Researcher: The target is a bacterial DUF1893 domain-containing protein.

Target sequence: MQNNNEGLFGLFLKSEDTLWISSENDVIFQSRKKGIEPLIDYINQHSPCINEVIVCDRVVGNAAALLLKVACCKMLYASIGSEIAVETLNRLGIPCRFLKMVPYIINRKGDGMCPFEKASIGKSPDEFLEYQTKSNSLNSFTPG

Starting antibody Fv, each chain numbered sequentially: VH: EVQLVESGGGLVQPGGSLRLSCAASGFTLSNSAMSWVRQAPGKGLEWVATISYDDDFTYYLDSVKGRFTISRDSSKNTLYLQMNSLRAEDTAVYYCAPPGPTPRSYWGQGTLVTVSS VL: DIQMTQSPSSLSASVGDRVTITCKASQNIEKVFAWYQQKPGKAPKTLIYLADRLQTGVPSRFSGSGSGTDFTLTISSLQPEDFATYFCLQADSVPLTFGQGTKVEIK

Modeller: All structures and outcomes here are predicted by a structural model, so they are plausible but have not been measured.

Researcher: What does heavy-chain Tyr53→Arg do?

Modeller: It scores far below the starting design. In CDR-H2, the tyrosine rests against the target's Val102 and Ile106, while the arginine has no reliably modelled position. A long, charged side chain probably suits that hydrophobic patch poorly.

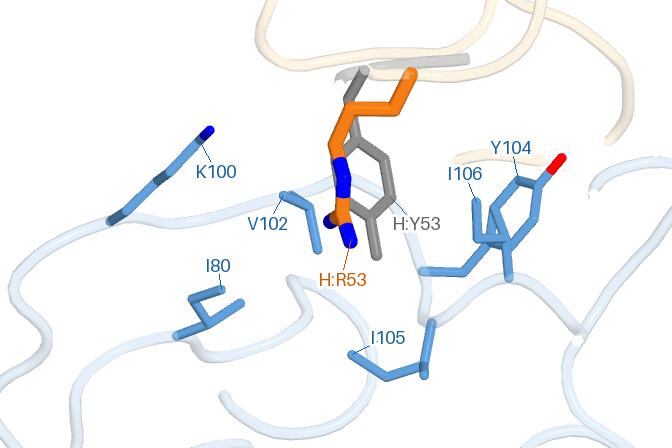
Heavy-chain Tyr53→Arg near the target's Val102 and Ile106, with the old side chain gray, the new one orange and target residues blue. Throughout, dashed lines are the polar contacts of just the one model drawn; the discussion ignores those that don't recur across predictions.

Researcher: And light-chain Ser93→Thr, in CDR-L3?

Modeller: The score is about level, so serine stays. Either residue only grazes the target's Asp111. Elsewhere, contacts appear with the target's Pro103, Tyr104 and Ile121, and one with Gly122 goes, to no net benefit.

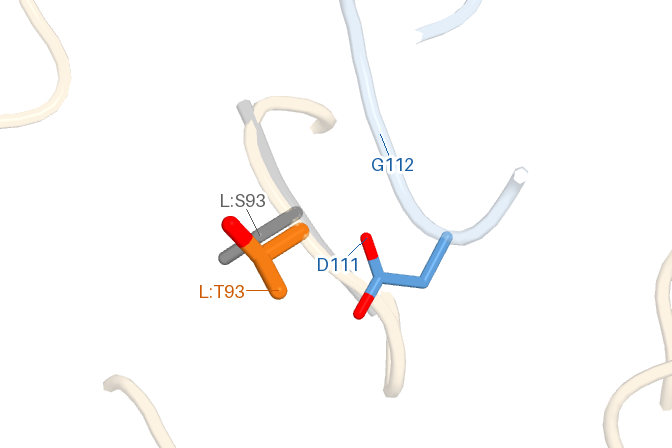
Light-chain Ser93→Thr beside the target's Asp111 and Gly112.

Researcher: How does heavy-chain Asp54→Phe fare?

Modeller: It is inferior by the score and is dropped. This CDR-H2 aspartate has no lasting contact with the target, and the phenylalanine cannot be placed with confidence, so the contacts leave the loss unexplained.

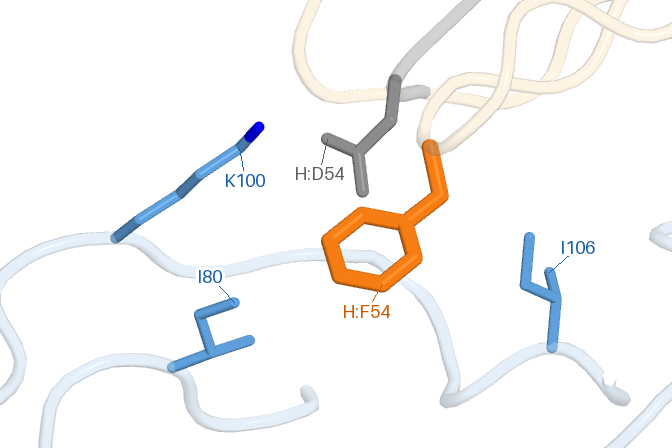
Heavy-chain Asp54→Phe with the target's Ile80, Lys100 and Ile106.

Researcher: What about heavy-chain Ser52→Arg, in the same loop?

Modeller: That brings a large predicted loss, and the starting sequence remains the working design. The serine makes no consistent target contact, and the arginine's placement is uncertain. Crowding, or repulsion from the target's Arg108 and Lys109, is possible but conjectural.

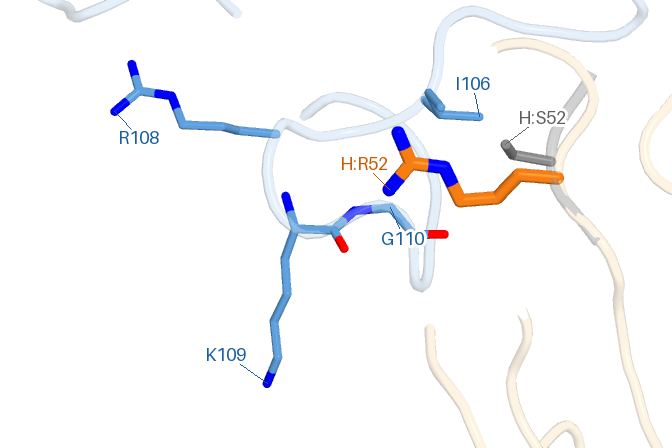
Heavy-chain Ser52→Arg near the target's Ile106, Arg108, Lys109 and Gly110.

Researcher: What happens with heavy-chain Tyr59→Phe?

Modeller: Predicted binding is stronger, and this becomes the working design. The CDR-H2 tyrosine hydrogen-bonds to the backbone of the target's Lys109 and Asp111 and lies against Gly110 and Asp111. Phenylalanine gives up the hydrogen bonds but keeps the packing. The ring seems to be the useful part, and the hydroxyl's bonds may not repay the cost of shedding water.

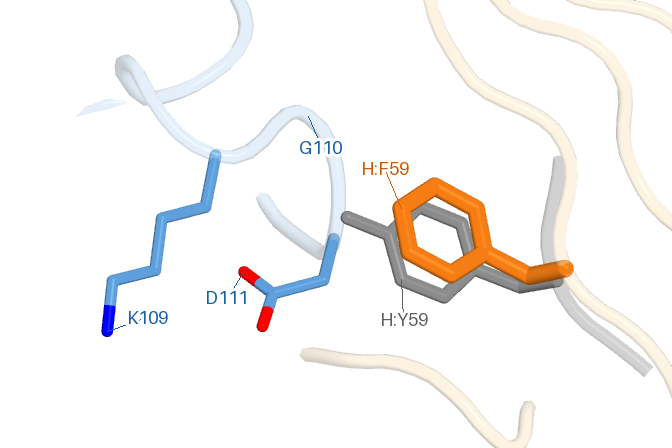
Heavy-chain Tyr59→Phe beside the target's Lys109, Gly110 and Asp111.

Researcher: Does heavy-chain Pro101→Val matter?

Modeller: It scores much like the working design and is not kept. The CDR-H3 proline skims the target's Tyr104. Valine loses that touch while heavy-chain Pro99 comes against Tyr104, so position 101 appears to contribute little directly.

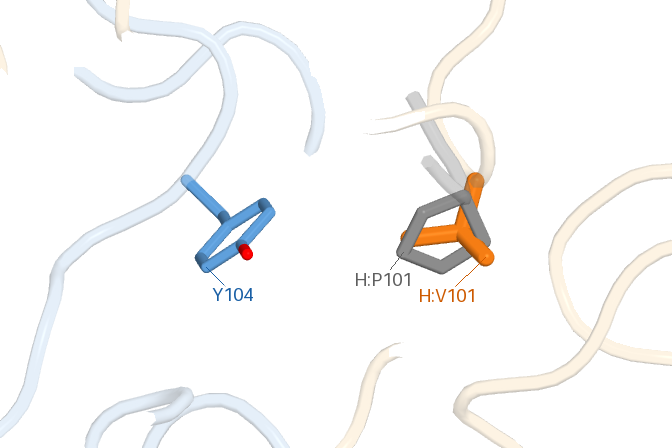
Heavy-chain Pro101→Val near the target's Tyr104.

Researcher: And light-chain Glu30→Tyr, in CDR-L1?

Modeller: This design is superior by the score, so the tyrosine is carried forward. The glutamate lies against the target's Lys118 without a salt bridge. Tyrosine keeps that contact and also reaches Ala119. A broad ring plausibly covers more of this helix, including the hydrocarbon stem of the lysine.

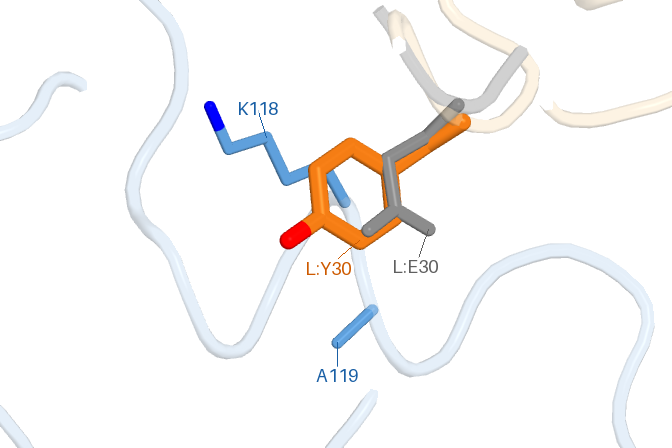
Light-chain Glu30→Tyr with the target's Lys118 and Ala119.

Researcher: What comes of heavy-chain Asn31→Glu?

Modeller: Predicted binding is essentially unchanged, and asparagine stays. In CDR-H1 it sits against the target's Lys100, whereas glutamate only brushes Met101, Val102 and Pro103. No salt bridge to the lysine appears, so a nearby opposite charge is no guarantee of pairing.

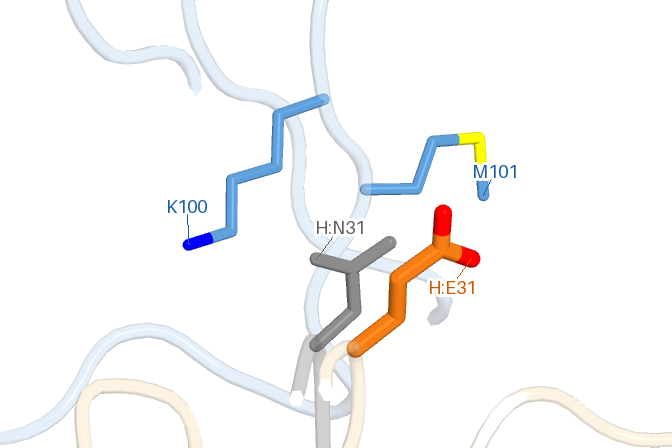
Heavy-chain Asn31→Glu near the target's Lys100 and Met101.

Researcher: How about light-chain Leu50→Asn?

Modeller: It scores below the working design, which keeps leucine. From CDR-L2, the leucine touches the target's Ile84 and Ile121, but asparagine retains only Ile121. The smaller, polar amide is probably a poorer partner for these hydrophobic side chains.

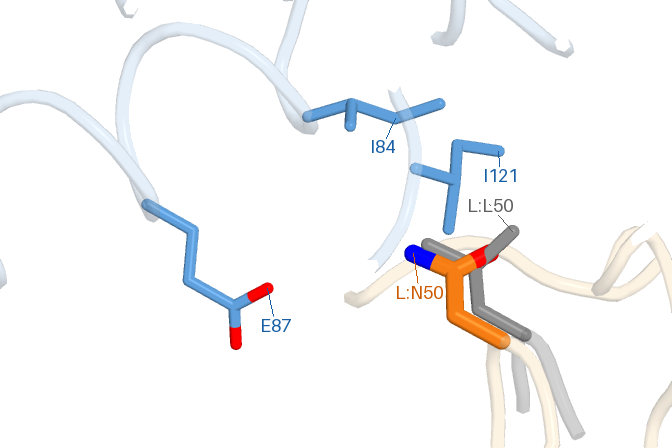
Light-chain Leu50→Asn with the target's Ile84, Glu87 and Ile121.

Researcher: What if light-chain position 30 changes again, Tyr30→Phe?

Modeller: The two score about alike, so tyrosine remains. Both rings lie against the target's Lys118 and Ala119. That suggests the earlier predicted gain owes more to the ring than to its hydroxyl.

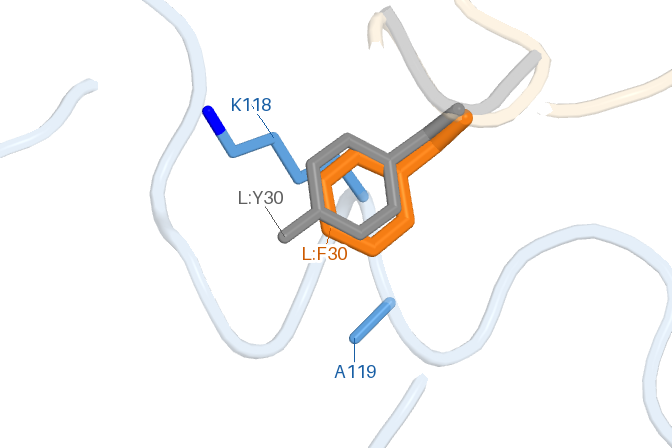
Light-chain Tyr30→Phe beside the target's Lys118 and Ala119.

Researcher: And heavy-chain Tyr53→Thr?

Modeller: There is no clear predicted gain or loss, and tyrosine is retained. In the working design it contacts the target's Val102 and Ile106 and hydrogen-bonds to the Ile106 backbone. Threonine holds none of these, and the contacts do not explain why that costs so little. The trouble with arginine here therefore seems to be what it introduces, perhaps its charge or length, more than the missing ring.

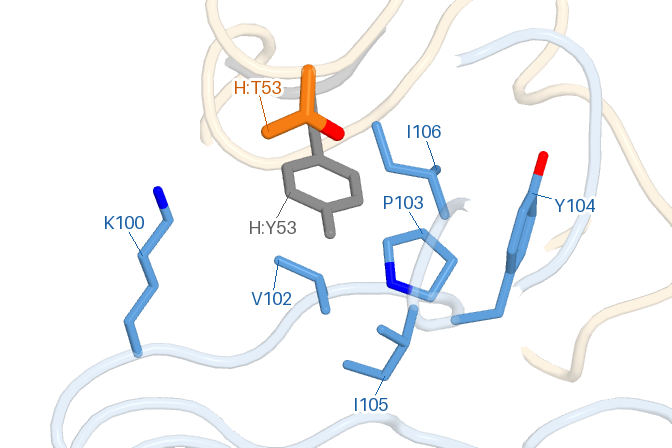
Heavy-chain Tyr53→Thr near the target's Val102, Tyr104 and Ile106.

Researcher: What does heavy-chain Ser32→Asn do in CDR-H1?

Modeller: The score hardly moves, so serine stays. Serine just reaches the target's Pro103, and asparagine sits more fully against it, but the closer contact brings no evident advantage.

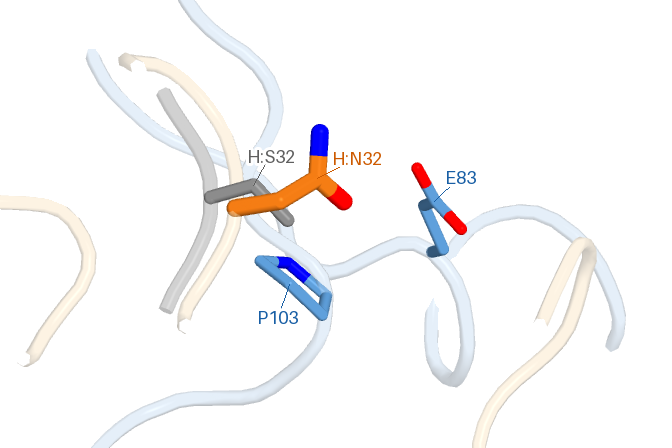
Heavy-chain Ser32→Asn with the target's Glu83 and Pro103.

Researcher: And removing a side chain, with heavy-chain Thr102→Gly?

Modeller: It scores roughly even with the working design and is not adopted. The CDR-H3 threonine rests on the target's Pro103 and Tyr104, and glycine has no persistent contact. That packing appears dispensable, or its loss is offset in a way the contacts do not show.

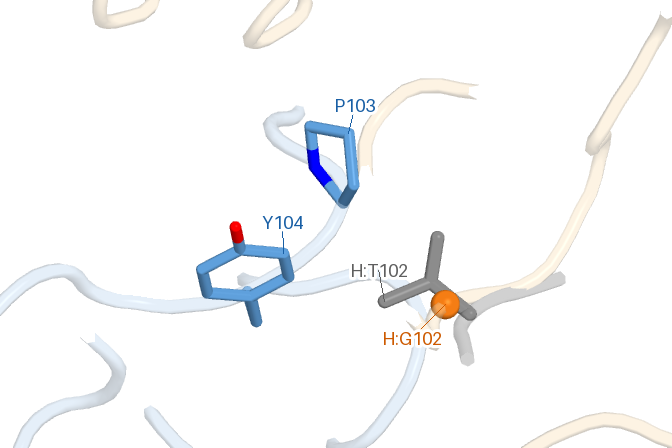
Heavy-chain Thr102→Gly beside the target's Pro103 and Tyr104.

Researcher: How does heavy-chain Phe57→Asn compare?

Modeller: Predicted binding is about the same, and phenylalanine stays. Its ring, in CDR-H2, spans the target's Ile106, Lys109 and Gly110, while asparagine touches only Gly110. The wider coverage seems to add little here.

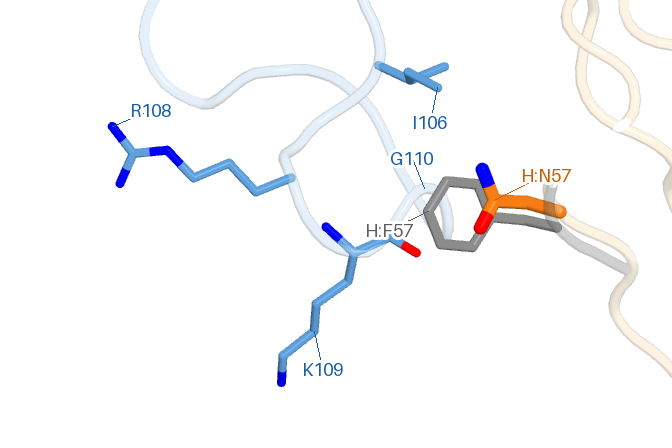
Heavy-chain Phe57→Asn near the target's Ile106, Arg108, Lys109 and Gly110.

Researcher: What about heavy-chain Ala33→Leu?

Modeller: This gives a predicted gain and joins the working design. The CDR-H1 alanine scarcely reaches the target's Pro103 and Tyr104. Leucine settles against both and extends to Ile106. It likely fills space along this loop, burying nonpolar surface that a methyl group leaves uncovered.

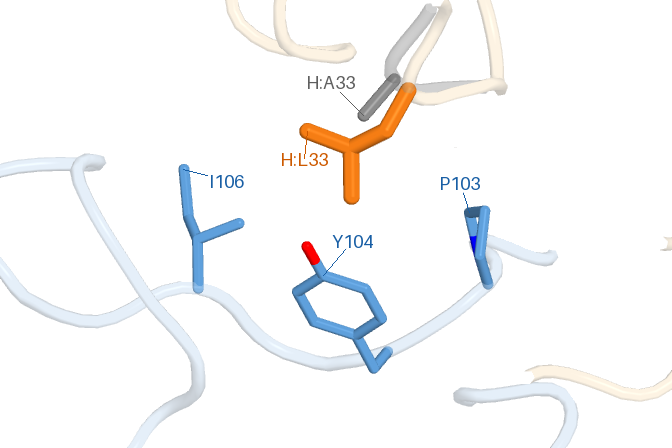
Heavy-chain Ala33→Leu with the target's Pro103, Tyr104 and Ile106.

Researcher: And next door, heavy-chain Ser32→Phe?

Modeller: Predicted binding is weaker, so serine is kept. Phenylalanine presses against the target's Pro103, which serine only grazes. Asparagine made that contact without penalty, so the contact itself does not explain the loss. The ring may be too bulky for this spot.

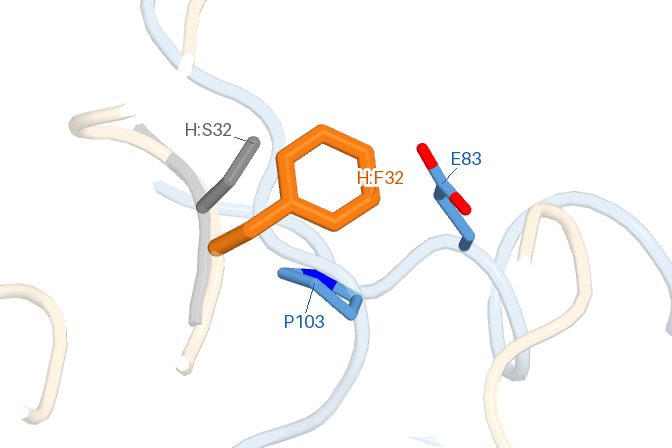
Heavy-chain Ser32→Phe near the target's Glu83 and Pro103.

Researcher: Which design is best overall?

Modeller: The one combining heavy-chain Tyr59→Phe, light-chain Glu30→Tyr and heavy-chain Ala33→Leu. It scores far above the start, and its interface is predicted with confidence.

Final sequence: VH: EVQLVESGGGLVQPGGSLRLSCAASGFTLSNSLMSWVRQAPGKGLEWVATISYDDDFTFYLDSVKGRFTISRDSSKNTLYLQMNSLRAEDTAVYYCAPPGPTPRSYWGQGTLVTVSS VL: DIQMTQSPSSLSASVGDRVTITCKASQNIYKVFAWYQQKPGKAPKTLIYLADRLQTGVPSRFSGSGSGTDFTLTISSLQPEDFATYFCLQADSVPLTFGQGTKVEIK

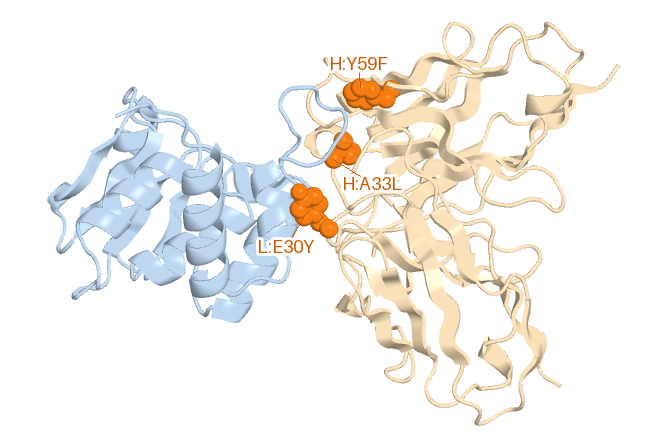
The whole final complex, with the target pale blue, the binder pale orange and the side chains that differ from the start as orange spheres.

Researcher: What does this target want from a binder?

Modeller: The predictions favor well-fitted nonpolar packing. Heavy-chain position 33 suits leucine against the target's Pro103, Tyr104 and Ile106, and heavy-chain 59 suits a ring without a hydroxyl over Gly110 and Asp111. Light-chain 30 suits either tyrosine or phenylalanine on the target's Lys118 and Ala119, and light-chain 50 prefers leucine to asparagine beside Ile84.

Polar contacts accompany this packing in the model. Heavy-chain Arg104 forms a salt bridge with the target's Glu83, as do light-chain Arg53 with Glu87 and light-chain Asp92 with Lys118. Light-chain Tyr49 hydrogen-bonds to the target's Glu87, and light-chain Val94 pairs backbone to backbone with Asp111. None of these binder residues is varied, so their individual worth is unknown.

Heavy-chain 53, 57 and 102 contact the target, yet each tolerates a smaller residue in a separate change. The predictions argue against arginine at heavy-chain 52 or 53, and against phenylalanine at heavy-chain 32 or 54. They reward added bulk only selectively, where a hydrophobic side chain appears to have room to lie against the target.